# Mutating an antibody Fv against a winged helix DNA-binding domain-containing protein

Target, a winged helix DNA-binding domain-containing protein: MGKEPDSDFNIEALDDVIHGRLRLGIMAFLSTAESADFTLLKNRLQATDGNLSVQLRKLEEAGYVAIDKAFVGKKPLTTVTLSDAGRTAYIGYLDAMRKLIADSGG

Starting Fv, with each chain numbered sequentially: VH: QVQLVQSGAEVKKPGASVKVSCKAFGYTDLKHDLHWVRQAPGQGLEWVGWIFLLRGVTNYAQKFQGRVTMTRDTSISTAYMELSRLRSDDTAVYYCARPEGISSATSRLAYWGQGTMVTVSS VL: DIQMTQSPSSVSASVGDRVTIACRASQSISNRVNWYQQRPGKAPQLLIYAASNLQSGVPSRFSGSGSGTDFTLTINSLQPEDFATYYCQQHLNPIYTFGGGTKLEIK

In silico complex, binder last:
Amino acid sequence: MGKEPDSDFNIEALDDVIHGRLRLGIMAFLSTAESADFTLLKNRLQATDGNLSVQLRKLEEAGYVAIDKAFVGKKPLTTVTLSDAGRTAYIGYLDAMRKLIADSGG
Amino acid sequence: QVQLVQSGAEVKKPGASVKVSCKAFGYTDLKHDLHWVRQAPGQGLEWVGWIFLLRGVTNYAQKFQGRVTMTRDTSISTAYMELSRLRSDDTAVYYCARPEGISSATSRLAYWGQGTMVTVSS
Amino acid sequence: DIQMTQSPSSVSASVGDRVTIACRASQSISNRVNWYQQRPGKAPQLLIYAASNLQSGVPSRFSGSGSGTDFTLTINSLQPEDFATYYCQQHLNPIYTFGGGTKLEIK
């Protein structure tokens, strides 16, 4: 009683870098695993090479992931890790979604 | 050759606010956090929080929630920490520090400002 | 928050000695530990990151080890310039926590 509802919708609270199906999936997976290689992400999220690459670049440009491209022997290996800023932004996105759901009576 | 230069010493009364600045020189980009760490006289290091310079996302130690605000002005490469409702136990040297590495797995505070003494006394 | 318990709080040693400083986390933090040196009147300086990696420019007599909850900083062949206070620091999630510090005094 007396508590202000958490139901005010604020579009700016829904981080537009995270608010995309594949990018949200990437962030959700990395929030648990902390790192993954490209092949693991591709298989887990059932993505194409091209689409995954584009979405990872968007996350990297925002500073939410670090992408390390190296070789193990002659094989290229692309490793993706979550930044502190990325983890914080993801938690903020989930909080915004929780408020949206609460407003829907849910 | 990243260099962090902080604003000068401050003397404040209890209940006031203080705003400390940290200006970056040399090659820097915005895809990293800037941290604030304080040290009371004769005491250890205490993390206050960080601000992600590119997008302005902040994270504060719970002890400072509601009293600290971190901001930045990217056009002049300067970050700020404002601490309100000062008490005598806020007397400390306040450092800004910039990590090396973007990944949370290897983040480490490689670059430090010279410190800003904030004294809170009647 | 994750707490970092550092021991001992102070240690006296002679030049040439081997010194070990311990840090224990209140929960597993993998290898997310950094070590810093702070000389009197100076800002801290990074020594070790990710538990065991030596920061560029740091003398090889410094080393770090550990994983999970128990971490150590070792100084082999102590030098006079090593008189300082040493801090461990965890960064498992976006929240950082320092240990209480270990003051190293030269006999």

All structures and binding outcomes here were computed predictions, and none was measured in an experiment.

## Heavy Ser104→Leu

Under heavy Ser104→Leu, predicted affinity fell sharply. In CDR-H3, the serine had hydrogen-bonded to the backbone of target Leu82 through both its own backbone and its hydroxyl, while resting against target Asp84. The mutant could not be placed reliably on the target. Leucine probably brought too much nonpolar bulk to a tight, polar spot.

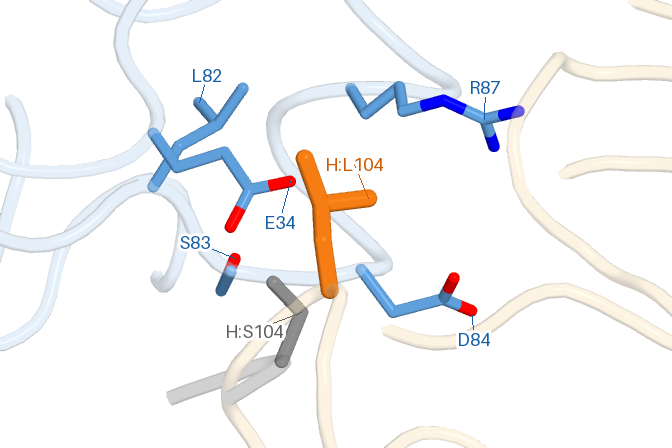
Heavy Ser104→Leu, with the old side chain in gray, the new one in orange, and target residues including Leu82, Ser83 and Asp84 in blue. Each close-up shows one of several predicted models, with close polar atoms joined by dashes; the text follows the consensus of the predictions, so the two can differ.

## Heavy Phe52→His

Predicted binding with heavy Phe52→His improved. The CDR-H2 phenylalanine had lain against target Ala62, Gly63 and Ala85. Histidine kept the Ala85 contact and hydrogen-bonded to the Ala62 backbone, suggesting that a smaller, more polar ring suited this patch. Elsewhere, heavy Lys31 traded a hydrogen bond to the backbone of target Glu60 for a salt bridge with its side chain. This mutant became the parent sequence.

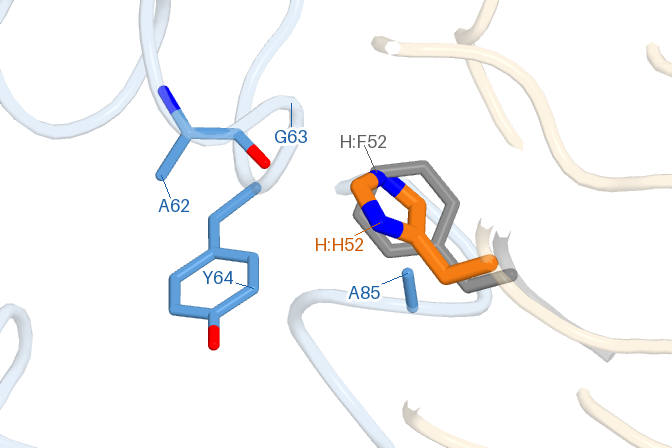
Heavy Phe52→His beside target Ala62, Gly63, Tyr64 and Ala85.

## Heavy Ile102→Arg

Heavy Ile102→Arg greatly weakened predicted binding. The CDR-H3 isoleucine had covered target Gly63 and Ala66, and with arginine no dependable complex emerged. That small nonpolar surface likely offered little to compensate for burying a charge.

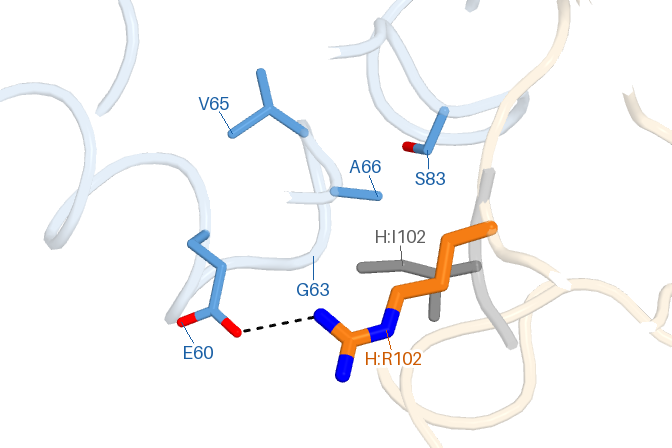
Heavy Ile102→Arg near target Glu60, Gly63, Val65 and Ala66.

## Heavy Ser104→Arg

Under heavy Ser104→Arg, computed affinity dropped steeply. Serine had bonded to the backbone of target Leu82 and fitted against Ser83 and Asp84, whereas the mutant's binding position was uncertain. A positive charge might seem attractive beside an aspartate, but arginine, like leucine, was probably too large.

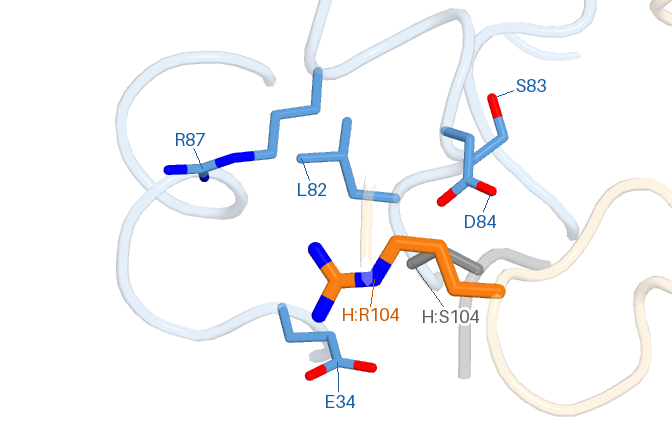
Heavy Ser104→Arg with target Leu82, Ser83, Asp84 and Arg87.

## Heavy Ile102→Leu

Modelled binding with heavy Ile102→Leu worsened. Leucine still reached target Ala66 but lost isoleucine's contact with Gly63. The side chains are equal in size and differ in where they branch, so shape appeared to matter as well as hydrophobicity.

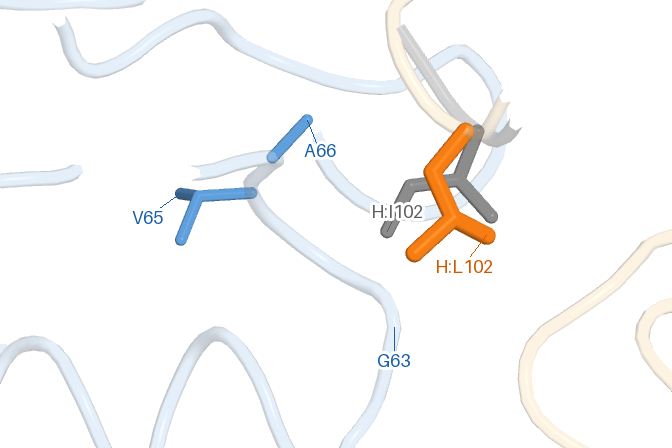
Heavy Ile102→Leu beside target Gly63, Val65 and Ala66.

## Heavy Ser104→Gly

Heavy Ser104→Gly severely weakened predicted binding and left no trustworthy bound structure. Crowding could not be the cause this time. Glycine removed the side chain that had bonded to target Leu82 and leaned on Ser83 and Asp84. Its flexibility may also have loosened the loop's backbone pairing with Leu82.

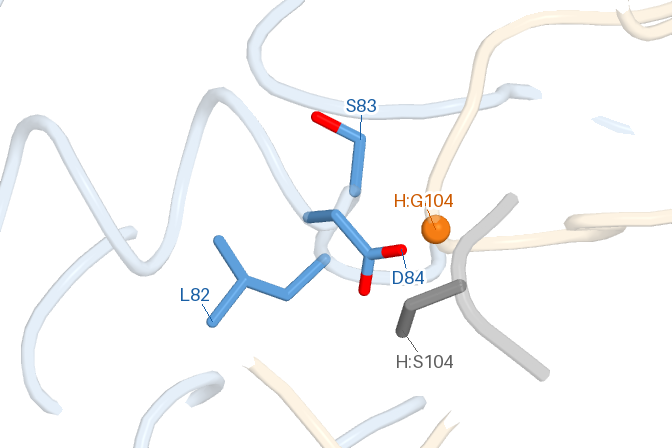
Heavy Ser104→Gly with target Leu82, Ser83 and Asp84.

## Heavy Ser107→Arg

Under heavy Ser107→Arg, expected affinity moved far downward. This CDR-H3 serine had only grazed target Asp84. Arginine could in principle have formed a salt bridge there, but the mutant found no convincing fit, perhaps because there was too little room for so long a side chain.

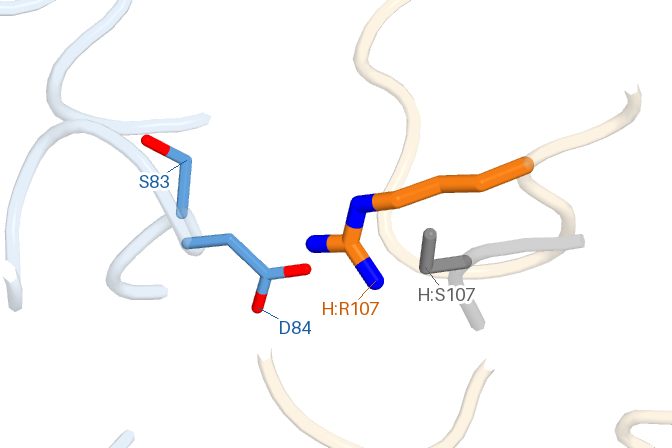
Heavy Ser107→Arg near target Ser83 and Asp84.

## Light Asn93→Lys

Predicted binding with light Asn93→Lys became much worse. In CDR-L3, asparagine had nestled against target Asp84 and Arg87. Lysine kept only a faint contact with Asp84, and heavy Ser103 lost its hydrogen bond to target Thr81. Repulsion between the new positive charge and Arg87 was a plausible cause.

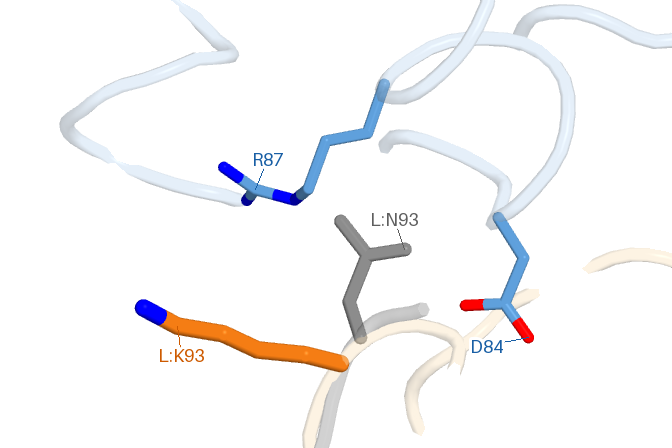
Light Asn93→Lys beside target Asp84 and Arg87.

## Heavy Asn59→Gln + heavy Ile102→Arg

Heavy Asn59→Gln + heavy Ile102→Arg weakened computed binding by a wide margin. Asn59 had hydrogen-bonded to target Thr88, and Ile102 had covered target Gly63 and Ala66, but the mutant had no reliable placement. Arg102 had already done similar damage alone, so the effect of the longer amide at heavy 59 could not be judged.

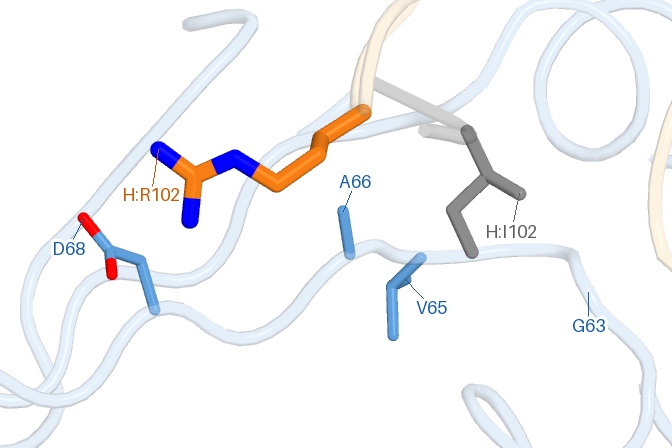
The heavy Ile102→Arg mutation of this pair, with target Gly63, Val65, Ala66 and Asp68.

## Heavy Pro99→Ser + heavy Ser107→Asn

Under heavy Pro99→Ser + heavy Ser107→Asn, predicted affinity moved upward. Asn107 hydrogen-bonded to target Asp84, which serine had hardly reached. Heavy Ser104 also gained hydrogen bonds to Asp84, although heavy Lys31 lost its salt bridge with target Glu60.

Position 99 made no lasting target contact before or after, so any effect there was presumably on the shape of CDR-H3. Asparagine may have offered reach without arginine's bulk, but neither mutation was tested alone. Both entered the parent sequence.

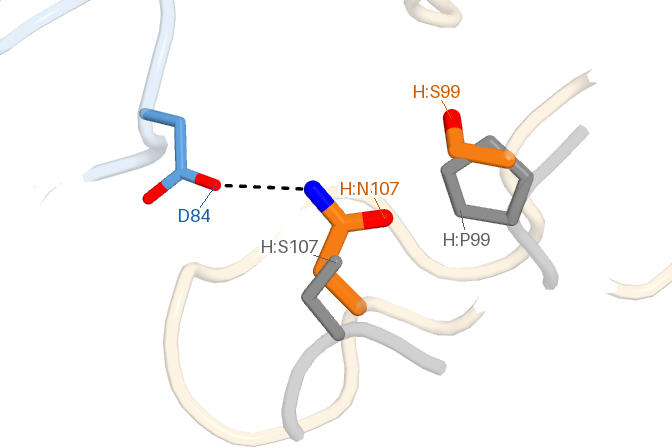
Heavy Pro99→Ser + heavy Ser107→Asn with target Asp84.

## Light Pro94→Gly

Modelled binding with light Pro94→Gly improved. Proline had sat against target Asp84 and Arg87, while glycine hydrogen-bonded to Asp84 through its backbone. Proline has no backbone NH, so replacing it supplied a donor and may also have relaxed CDR-L3. Heavy Ser104 gave up its recent bonds to Asp84 in the process. Gly94 was carried forward.

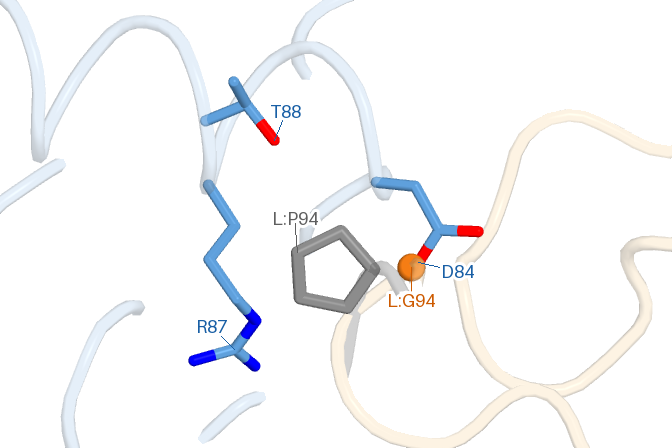
Light Pro94→Gly near target Asp84, Arg87 and Thr88.

## Heavy Ser104→Asn + heavy Ala105→Leu + heavy Ala110→Gly

Heavy Ser104→Asn + heavy Ala105→Leu + heavy Ala110→Gly improved predicted binding. Asn104 lacked serine's side-chain bond to target Leu82, but preserved the backbone pairing and settled against Leu82 and Ser83. Leu105 reached target Glu34 and Thr81, where alanine had made no consistent contact. Position 110 stayed out of the interface, and light Gly94 lost its bond to target Asp84.

The extra surface covered by leucine was one possible source of the gain, though the contributions could not be separated. All three mutations joined the parent sequence.

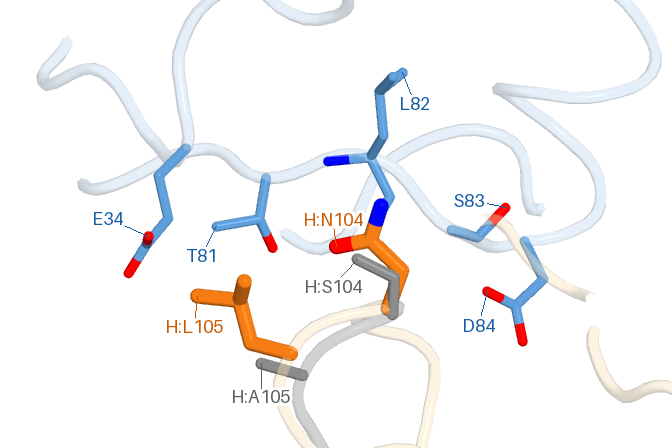
Heavy Ser104→Asn + heavy Ala105→Leu with target Glu34, Thr81, Leu82 and Ser83.

## Heavy Ile102→Val + light Tyr96→Lys

Under heavy Ile102→Val + light Tyr96→Lys, computed affinity declined. Valine retained the contact with target Ala66. Lysine replaced tyrosine's hydrogen bond to target Asp84 with a salt bridge, while heavy Asn107 lost its own bond to that aspartate. The charge may have disturbed the arrangement around Asp84, although the smaller valine could also have contributed.

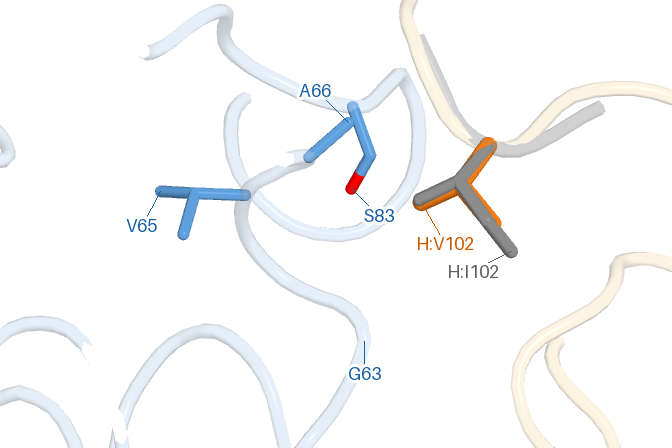
Heavy Ile102→Val beside target Gly63, Val65, Ala66 and Ser83.

## Heavy Asp33→Arg + heavy Leu105→Ser

Predicted binding with heavy Asp33→Arg + heavy Leu105→Ser worsened greatly. Asp33, in CDR-H1, had sat near the like charge of target Asp84, so reversing it looked reasonable on paper. Yet no credible complex formed. Arginine may have crowded the site, serine may have forfeited leucine's contacts with target Glu34 and Thr81, or both.

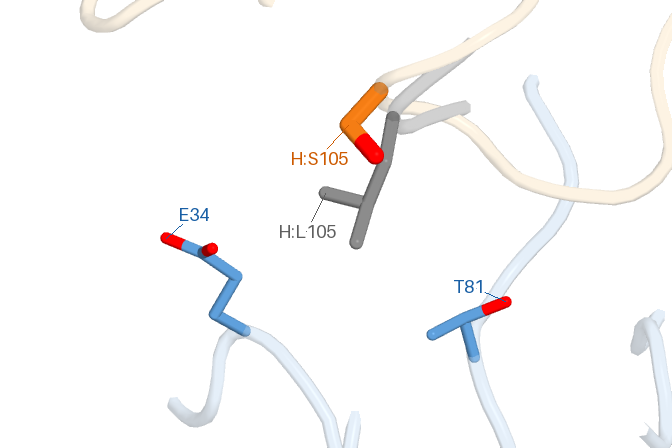
Heavy Leu105→Ser, laid onto the pose of the parent sequence, with target Glu34 and Thr81.

## Heavy Lys31→Arg + heavy Ile102→Tyr + heavy Asn104→Ala

Heavy Lys31→Arg + heavy Ile102→Tyr + heavy Asn104→Ala had essentially no effect on modelled binding. Arginine met target Glu61 and Gly63 as lysine had. Tyrosine only brushed target Ala66 and Ser83, where isoleucine had rested on Ala66. Alanine kept the backbone bond to target Leu82 and the contact with Ser83, suggesting that position 104 did not need a polar side chain in this background. The parent sequence stayed unchanged.

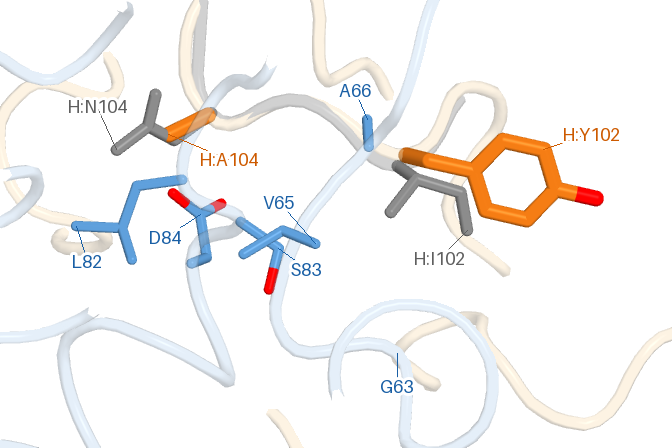
Heavy Ile102→Tyr + heavy Asn104→Ala with target Ala66, Leu82, Ser83 and Asp84.

## Heavy His52→Tyr

Under heavy His52→Tyr, predicted affinity plunged. By this stage histidine's only steady contact was with target Ala85. Tyrosine kept it, touched target Ala62 and hydrogen-bonded to that residue's backbone. However, heavy Ser103 lost its bond to target Thr81, heavy Asn104 lost its packing against target Leu82, and heavy Lys31 shifted its contacts. The larger ring may have nudged the binder out of register, at a cost that local gains could not repay.

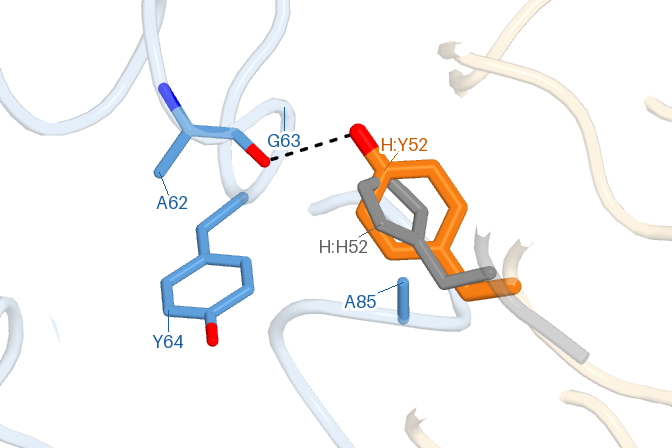
Heavy His52→Tyr beside target Ala62, Gly63, Tyr64 and Ala85.

## Heavy Ile102→Tyr

Computed binding with heavy Ile102→Tyr alone held roughly steady. Isoleucine's contact with target Ala66 gave way to glancing contacts with Ala66, Leu82 and Ser83. A broad, light touch may have substituted for a closer one, but the contacts did not really explain why tyrosine was tolerated when leucine had not been. Isoleucine was retained.

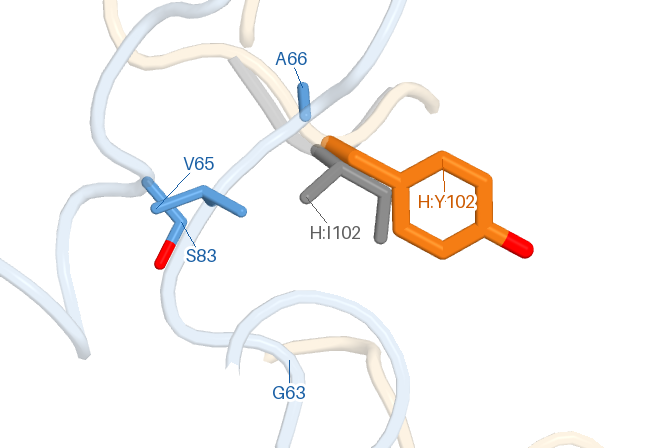
Heavy Ile102→Tyr near target Gly63, Val65, Ala66 and Ser83.

## Light Gly94→Ser

Light Gly94→Ser made no appreciable difference to predicted binding. Glycine had come to merely skim target Asp84, whereas serine pressed against it and formed a hydrogen bond. The backbone of light Asn93 also gained a bond to target Arg87. These additions may only have repaid the cost of taking polar groups out of water, and the parent sequence kept glycine.

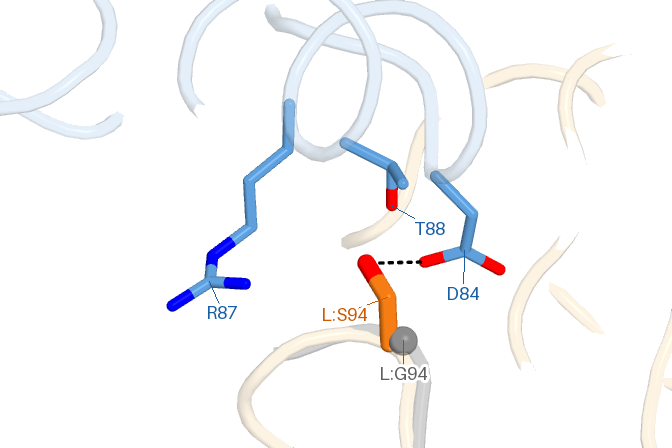
Light Gly94→Ser with target Asp84, Arg87 and Thr88.

## What this target wants from a binder

The best design carried heavy Phe52→His + Pro99→Ser + Ser104→Asn + Ala105→Leu + Ser107→Asn + Ala110→Gly, together with light Pro94→Gly. It was predicted to bind far better than the starting Fv, with a confidently modelled interface.

Its sequence: VH: QVQLVQSGAEVKKPGASVKVSCKAFGYTDLKHDLHWVRQAPGQGLEWVGWIHLLRGVTNYAQKFQGRVTMTRDTSISTAYMELSRLRSDDTAVYYCARSEGISNLTNRLGYWGQGTMVTVSS VL: DIQMTQSPSSVSASVGDRVTIACRASQSISNRVNWYQQRPGKAPQLLIYAASNLQSGVPSRFSGSGSGTDFTLTINSLQPEDFATYYCQQHLNGIYTFGGGTKLEIK

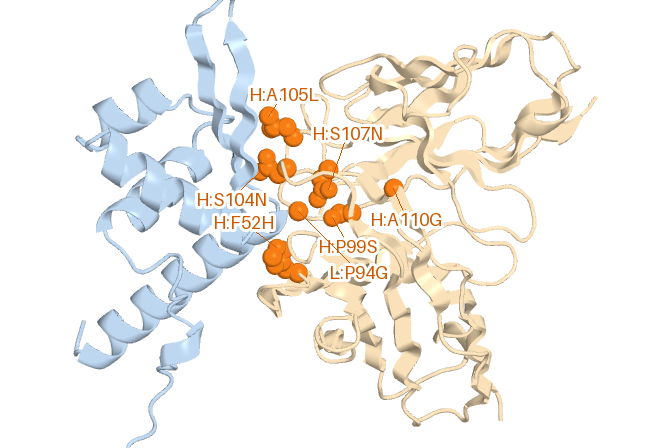
The whole final complex, with the target in pale blue, the binder in pale orange, and side chains that differ from the start as orange spheres.

The predictions favored a CDR-H3 lying along target Thr81 to Ser83, with heavy 104 paired to the Leu82 backbone. That position suited a compact side chain: serine or, alongside other mutations, asparagine or alanine. Leucine, arginine and glycine were all very costly there. The best design also reached target Glu34 and Thr81 with heavy Leu105, while heavy 102, over target Ala66, accepted isoleucine or tyrosine and fared worse with leucine or arginine.

Around target Asp84, the favored designs used neutral hydrogen-bond donors, heavy Asn107 and light Tyr96, with glycine or serine at light 94 and light Asn93 beside target Arg87. At heavy 52, facing target Ala85, histidine was preferred to larger rings. Heavy Trp50, Leu54 and Val57 supplied further packing, and heavy Arg55 formed salt bridges with target Asp15 and Asp16, though none of these was varied.

Above all, the predictions argued against adding long, positively charged side chains near Asp84. Every mutant that did so, alone or in combination, had weaker predicted binding, even when a salt bridge formed.